# Tuning a minibinder against the phosphatase SixA

The starting design was a 73-residue minibinder that lay against SixA, a phosphohistidine phosphatase from Eubacteriales, using a strand and a helix. All structures and binding effects described here were computed, and none has been tested by experiment.

Target sequence: MSTELVLFRHGKAENASLDVEIADVDRALTPKGVQDLKKSLVNLKIFLKSQHKILIWSSPLLRATQTAELIAKQLKVKKITSFDFISTGDFTAFSDELGKVEDAVSLVVVGHEPYLSEWSQIISGCRLPFKKGAGAGFEIISTAPVTGELTWFMQPKILRRIDLDQIGGKK

Starting binder: SSKLVKIELQGNVIYYQVDPEDEELWEEAKAYAEKFRSLGSVSDDEELTEEREETLEEFMKYLQKFLKSAKNR

The two are predicted to dock like this:
Amino acid sequence: MSTELVLFRHGKAENASLDVEIADVDRALTPKGVQDLKKSLVNLKIFLKSQHKILIWSSPLLRATQTAELIAKQLKVKKITSFDFISTGDFTAFSDELGKVEDAVSLVVVGHEPYLSEWSQIISGCRLPFKKGAGAGFEIISTAPVTGELTWFMQPKILRRIDLDQIGGKK
Amino acid sequence: SSKLVKIELQGNVIYYQVDPEDEELWEEAKAYAEKFRSLGSVSDDEELTEEREETLEEFMKYLQKFLKSAKNR
């Protein structure tokens, strides 16, 4: 079994304001951003390989760690690892750490634009337009250099509308 | 065998790696996404708004059938 990689863009956060002295690192998810994420995240496991151990890596920025915490709660994962390279877009550092991840793992990485789009293009040749709360899954083929195949990409409006129990309950 | 396919629903792009046995369900979802796009933007016209909503529900119905089928494999 290969390593599965999921790239996930953090949820909606407070916008920076010219009149507000809140540092970028302290911008939190909005209440609506939290609610929208919770709706999407109940569906995330549909897209993960069922027999994989799950690891969660996050940018250290508050909006990303808050998103990662919601993912961890949904997936019943106890540990989140923060890496600066996710917030800075350092693909070389990411690639080095990815190479240490064992097979039969689903690795969820919570990060930011423009780096997630850039990384998706490097990994699979598909440049993906991540909206806040979007996720993409890849099957990793190699790590020196990193190559993988895009297996799914879901935008938040579609992801939060999925309800497989409703399909099973009708007719 | 499986191939990566794309659906675009008014700026909401999705991709999925589709096995041959699920192609029909995916093509139904794609057809409804294309119909939804052809109905244009949100409008005050109640009949057009209802048709857009019904079309979106049909899109979601077939997407969900596809995901359920793919999950069972």
């Amino acid at each position: 079994m290969s390593t599965e990689l999921v790239l996930f863009r953090h949820g909606k956060a407070e916008n920076a304001s010219l009149d507000v002295e809140i540092a970028d690192v302290d911008r939190a998810l909005t209440p609506k951003g939290v609610q929208d994420l919770k709706k999407s995240l109940v569906n995330l496991k549909i897209f993960l390989k069922s027999q994989h151990k799950i690891l969660i890596w996050s940018s250290p920025l508050l909006r990303a760690t808050q998103t990662a915490e919601l993912i961890a709660k949904q997936l019943k994962v106890k540990k989140i690892t923060s890496f600066d390279f996710i917030s800075t877009g350092d693909f070389t550092a990411f690639s080095d750490e990815l190479g240490k991840v064992e097979d039969a793992v689903s690795l969820v990485v919570v990060g930011h634009e423009p780096y997630l789009s850039e990384w998706s293009q490097i990994i699979s040749g598909c440049r993906l337009p991540f909206k806040k709360g979007a996720g993409a899954g890849f099957e990793i083929i190699s790590t020196a250099p990193v190559t993988g195949e895009l297996t799914w990409f879901m935008q938040p409006k579609i992801l939060r509308r999925i309800d497989l129990d409703q399909i099973g309950g009708k007719k | 065998s499986s191939k990566l396919v794309k659906i675009e629903l008014q700026g909401n792009v999705i991709y999925y790696q589709v096995d041959p046995e699920d192609e029909e369900l995916w093509e139904e979802a794609k057809a409804y996404a294309e119909k939804f796009r052809s109905l244009g933007s949100v409008s005050d016209d109640e009949e057009l708004t209802e048709e857009r909503e019904e079309t979106l529900e049909e899109f979601m119905k077939y997407l969900q059938k596809f995901l359920k089928s793919a999950k069972n494999r």

The binder's second strand paired with a strand of SixA, making backbone hydrogen bonds from Y15 to the target's F153 and from Q17 to its T151. Along this strand, I14 lay against the target's M154 and I158, while Y16 met its F47, W152 and M154. The binder's second helix covered a neighboring patch, with M60 on the target's R161 and I162, Q64 reaching the loop beyond them, and L67 against the target's F47 and I162.

Each variant was built on the best design so far, called the template, and compared with it.

## 1. Positions 56 and 67

Changing L to Y at position 56 and L to F at position 67 was expected to reduce affinity sharply. In the template, L56 touched the target's R161, and L67 rested on its F47 and I162. The variant could not be placed reliably, so its contacts are unknown. Aromatic rings may have been too bulky here, but either mutation could have been responsible, and both were dropped.

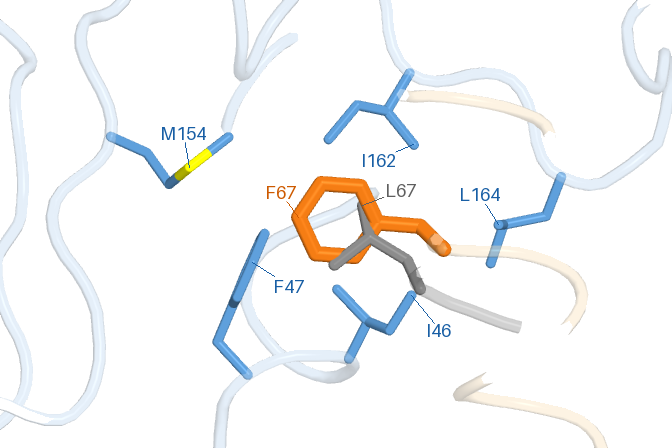
L to F at position 67 beside the target's F47 and I162, with the old side chain in gray, the new one in orange and target residues in blue. Here and below, any dashes link polar atoms that lie close in one sampled model; the text goes by what most predictions agree on, which may be fewer bonds.

## 2. Positions 61 and 65

With K to N at position 61 and K to L at position 65, predicted binding was essentially unchanged. Both lysines had only grazed the target's I167. N61 did the same, while L65 settled more closely against it. That hydrophobic contact brought no net benefit, perhaps because it lay at the rim of the interface. The template stayed as it was.

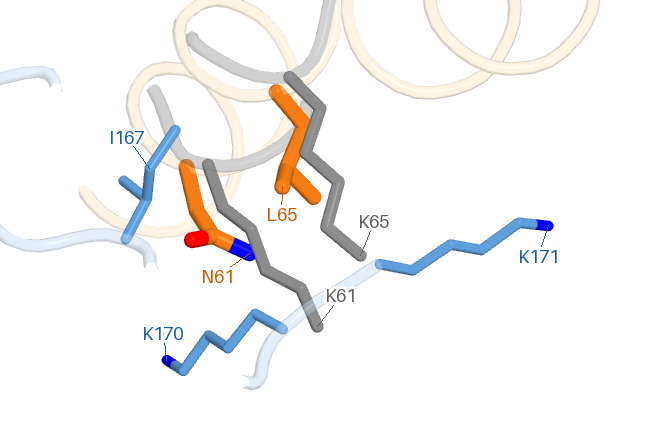
K to N at position 61 and K to L at position 65, with the target's I167, K170 and K171.

## 3. Position 4

The mutation L to I at position 4 was computed to be strongly unfavorable. L4, on the binder's first strand, had leaned on the target's L150, and the variant had no dependable binding pose. Isoleucine is as large as leucine but branches closer to the backbone, so shape may have mattered, either for this contact or for the binder's own fold. L4 stayed.

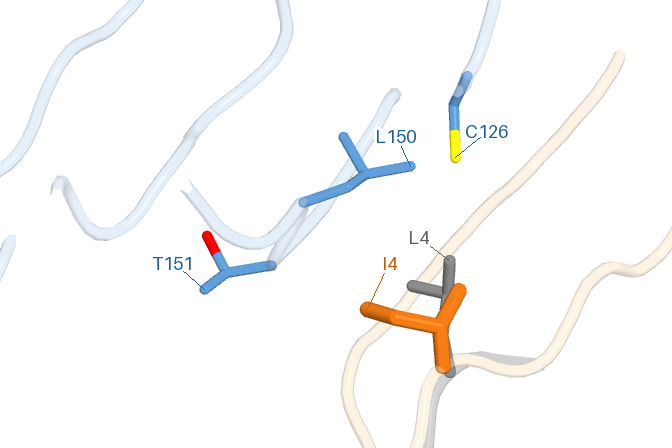
L to I at position 4, near the target's C126, L150 and T151.

## 4. Position 11

Predicted binding was weaker after G to A at position 11. Both residues made only glancing contact with the target's K131 and Q155, so the contacts do not explain the loss. Position 11 lies in the loop between the binder's first two strands, which may need a backbone shape that glycine adopts more easily. The glycine was retained.

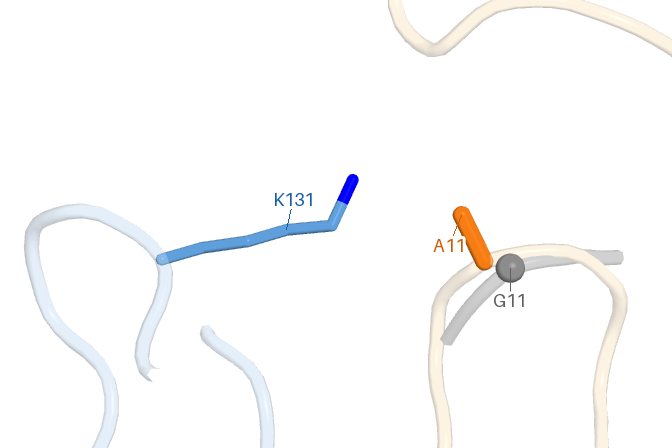
G to A at position 11, with the target's K131.

## 5. Position 16

Changing Y to H at position 16 was expected to enhance affinity. The tyrosine had touched the target's F47, W152 and M154. Histidine kept the aromatic neighbors and gave up the methionine. Its smaller ring may have fitted more comfortably beside F47 and W152, though the contacts alone do not show why. This variant became the template.

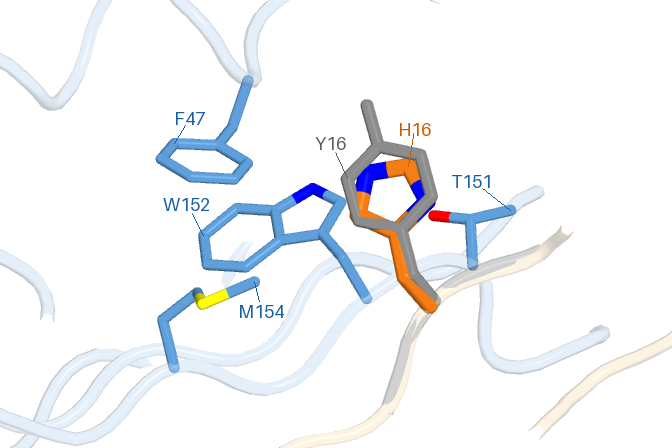
Y to H at position 16, among the target's F47, W152 and M154.

## 6. Positions 63 and 67

The pairing of L to I at position 63 with L to Y at position 67 was predicted to be very harmful. L63 had brushed the target's I158, and L67 had sat against its F47 and I162. No trustworthy pose emerged for the variant. A ring at 67 was again a suspect, but isoleucine is also less suited to a helix than leucine. Both leucines remained.

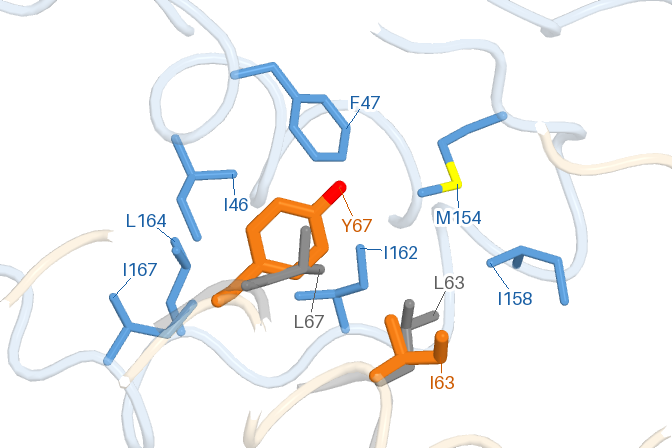
L to I at position 63 and L to Y at position 67, near the target's F47, I158 and I162.

## 7. Positions 60 and 64

Predicted binding was stronger with M to F at position 60 and Q to R at position 64. F60 preserved methionine's contacts with the target's R161 and I162 and also reached I158, plausibly because a broad ring covers more of this hydrophobic surface. Q64 had hydrogen-bonded to the backbone of the target's D163. R64 bonded to the backbone of R161 instead, staying against I162 and L164 but leaving I167.

Elsewhere, the binder's E57 formed a salt bridge with the target's R161, L63 met the target's I162, and K68 met its L164. The gain could not be divided between the two mutations, and both entered the template.

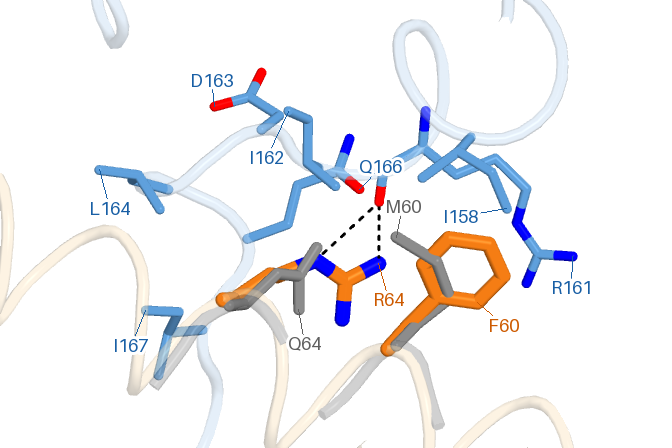
M to F at position 60 and Q to R at position 64, with the target's I158, R161, I162, D163 and L164.

## 8. Positions 12 and 67

Together, N to R at position 12 and L to V at position 67 were computed to be highly unfavorable. N12 had hydrogen-bonded to the target's K131 and touched its Q155, while L67 still lay on the target's F47 and I162. The variant's pose was too uncertain to interpret. Arginine might have been repelled by nearby target lysines, and valine might have been too short to fill leucine's place. Neither was kept.

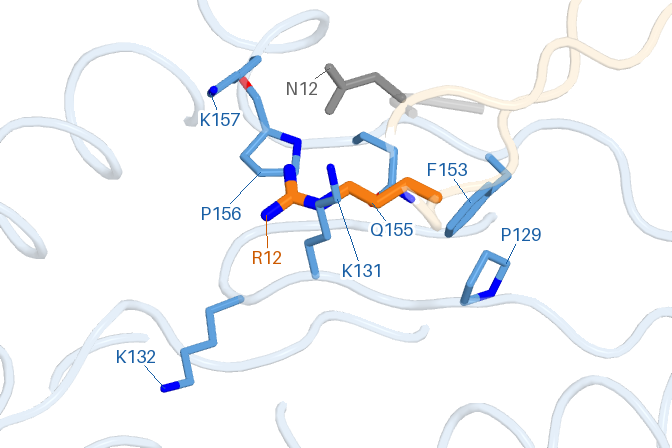
N to R at position 12, with the variant laid onto the earlier pose near the target's K131, K132, Q155 and K157.

## 9. Position 16

The reversal H to Y at position 16 was expected to reduce affinity. Tyrosine regained the target's M154, and the binder picked up other contacts, including L9 with the target's I158 and K71 with its I46. However, Q17 lost a hydrogen bond to the target's L150 backbone, E57 lost its salt bridge, and F60 came away from the target's I162. The larger ring may have shifted the binder at the expense of more useful contacts. H16 stayed.

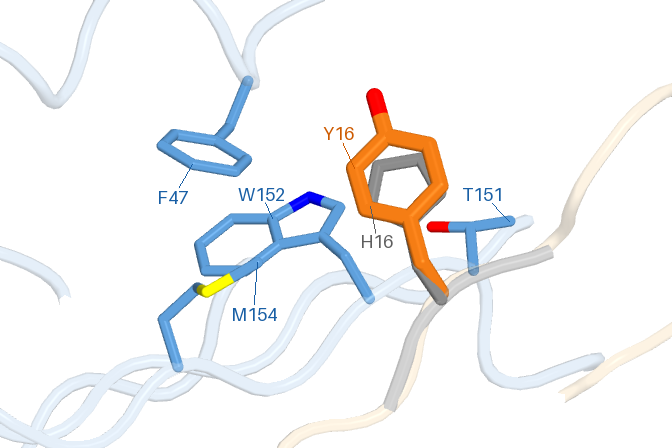
H to Y at position 16, beside the target's F47, W152 and M154.

## 10. Positions 14 and 57

Predicted binding was much weaker with I to V at position 14 and E to A at position 57. I14 had nestled against the target's M154 and I158, and E57 had paired with its R161. The variant found no convincing pose. Valine shortens a hydrophobic side chain and alanine cannot form a salt bridge, so either could explain the result. The template was unchanged.

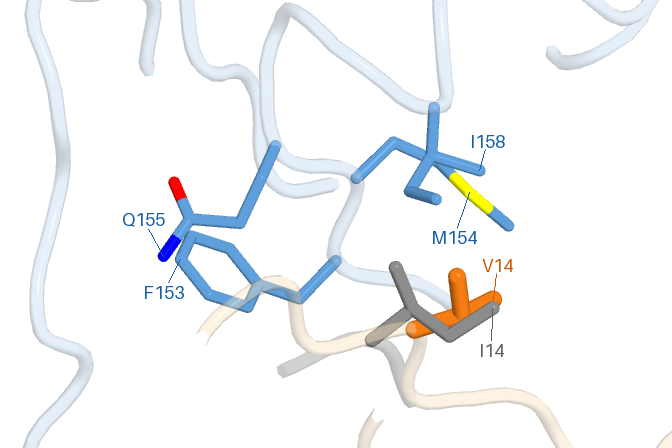
I to V at position 14, with the variant laid onto the earlier pose next to the target's M154 and I158.

## 11. Positions 13 and 61

The combination of V to I at position 13 and K to D at position 61 was predicted to be helpful. V13 had rested on the target's P129 and F153, whereas I13 only skimmed F153 and Q155. K61 had lacked a stable target contact, and D61 just reached the target's Q166.

These light touches hardly explain the gain, which may have been indirect. The binder's L9 now met the target's I158, and R64 lay against the target's Q166 and hydrogen-bonded to it. Both mutations were carried forward.

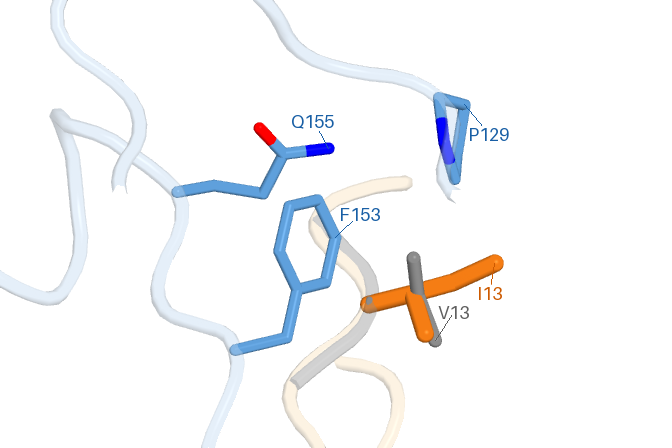
V to I at position 13, with the target's P129, F153 and Q155.

## 12. Position 17

Changing Q to Y at position 17 was expected to reduce affinity greatly. Q17 had lain against the target's T151, paired with its backbone, and hydrogen-bonded to the backbone of L150. With tyrosine, the binder could not be positioned with any certainty. Backbone pairing does not itself require glutamine, which suggests that the slim, polar side chain mattered at this strand edge. Q17 was retained.

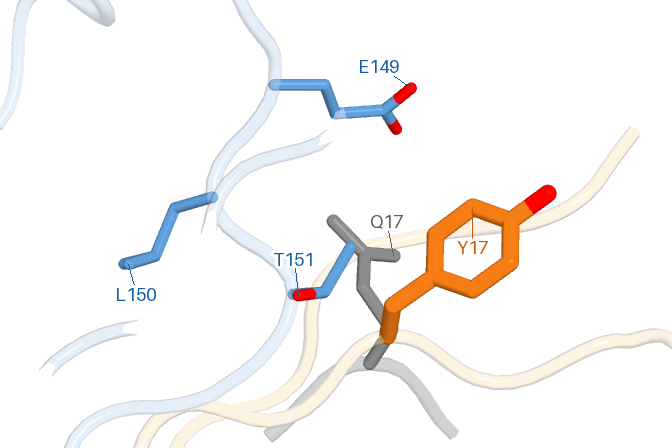
Q to Y at position 17, beside the target's E149, L150 and T151.

## 13. Position 64

The mutation R to L at position 64 was computed to be unfavorable. R64 had hydrogen-bonded to the target's Q166 and to the backbones of R161 and D163, while lying along I162 and I167. Leucine, whose side chain cannot make such bonds, only grazed the target's I46 and I162.

The binder's L67 and K71 gained contacts around the target's K45 and I46, but F60, K65 and K68 lost their respective contacts with its I162, I167 and L164. Arginine's reach and polar tip probably helped hold the helix against this loop, and it stayed.

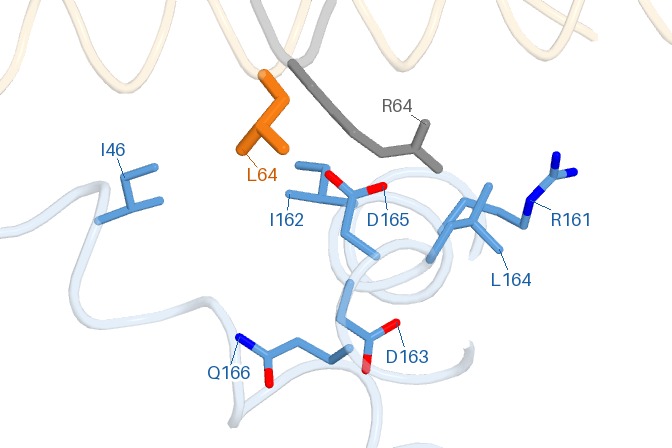
R to L at position 64, with the target's I46, R161, I162, D163 and Q166.

## 14. Positions 17 and 57

With Q to A at position 17 and E to D at position 57, predicted binding was far weaker. No reliable pose was obtained. Alanine lacks the polar side chain that Q17 had offered to the target's L150 and T151, and aspartate, though still negative, may have been too short to reach the target's R161. Their separate effects are unknown, and both were discarded.

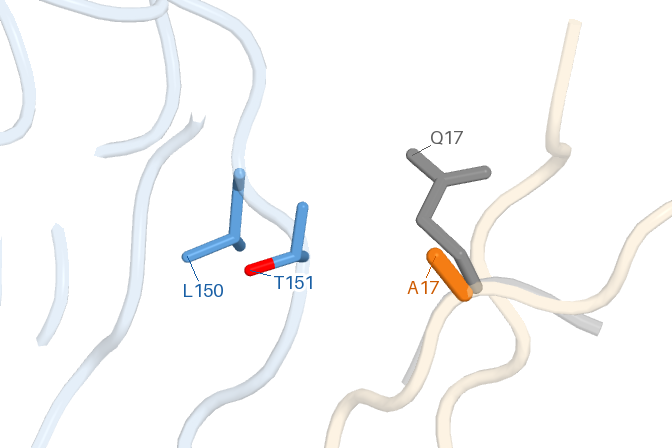
Q to A at position 17, near the target's L150 and T151.

## 15. Positions 10 and 59

Introducing Q to W at position 10 and F to M at position 59 was predicted to be very harmful. Q10, in a binder loop, had made no lasting target contact, whereas W10 lay on the target's I158. Position 59 brushed I158 both before and after. The binder also adopted a different pose, so tryptophan's new contact may have come at the cost of the earlier fit, or losing F59 may have unsettled the helix. Neither mutation was adopted.

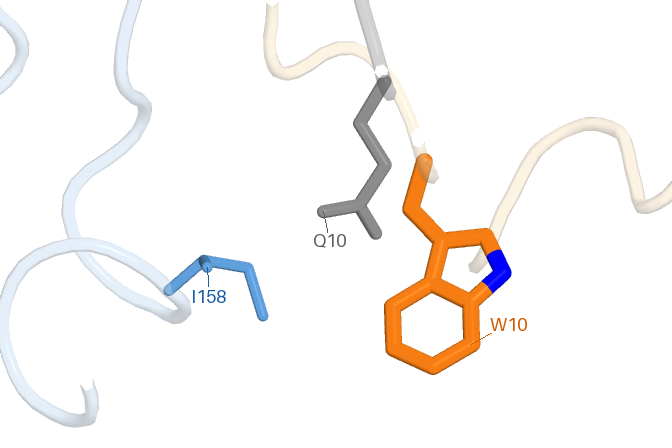
Q to W at position 10 near the target's I158, with the old binder laid onto the new pose.

## The resulting design

The best design was variant 11, carrying I13, H16, F60, D61 and R64. Its predicted binding was much stronger than that of the start, and its interface was modeled with confidence.

Final binder: SSKLVKIELQGNIIYHQVDPEDEELWEEAKAYAEKFRSLGSVSDDEELTEEREETLEEFFDYLRKFLKSAKNR

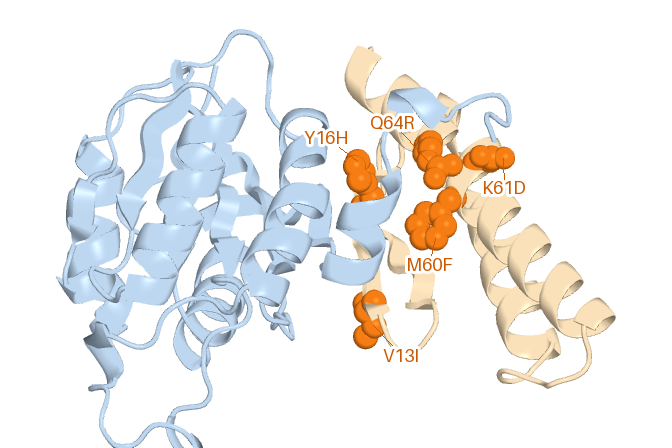
The final complex, with the target in pale blue, the binder in pale orange and side chains that differ from the start as orange spheres.

## What SixA wants from a binder

The predictions favor a strand that pairs with the target's T151 and F153 through binder positions 17 and 15. Around it, they favor glutamine at 17, histidine over tyrosine at 16 beside the target's W152, leucine at 4 against its L150, and glycine in the loop at 11. I14 supplied hydrophobic contact with the target's M154 and I158, and N12 a polar partner for its K131.

On the helix, the predictions favor a long hydrogen-bond donor, arginine, at 64 for the target's R161 to Q166 stretch. Evidence for the other helix positions came from paired mutations, but it points to phenylalanine at 60 over the target's I158 and I162, glutamate at 57 opposite its R161, and leucine at 67 against its F47 and I162.

The predictions argue against isoleucine at 4, alanine at 11, tyrosine at 17 and leucine at 64. More tentatively, they discourage resizing L67, shortening I14 or E57, placing a positive charge at 12, or adding a bulky ring at 10.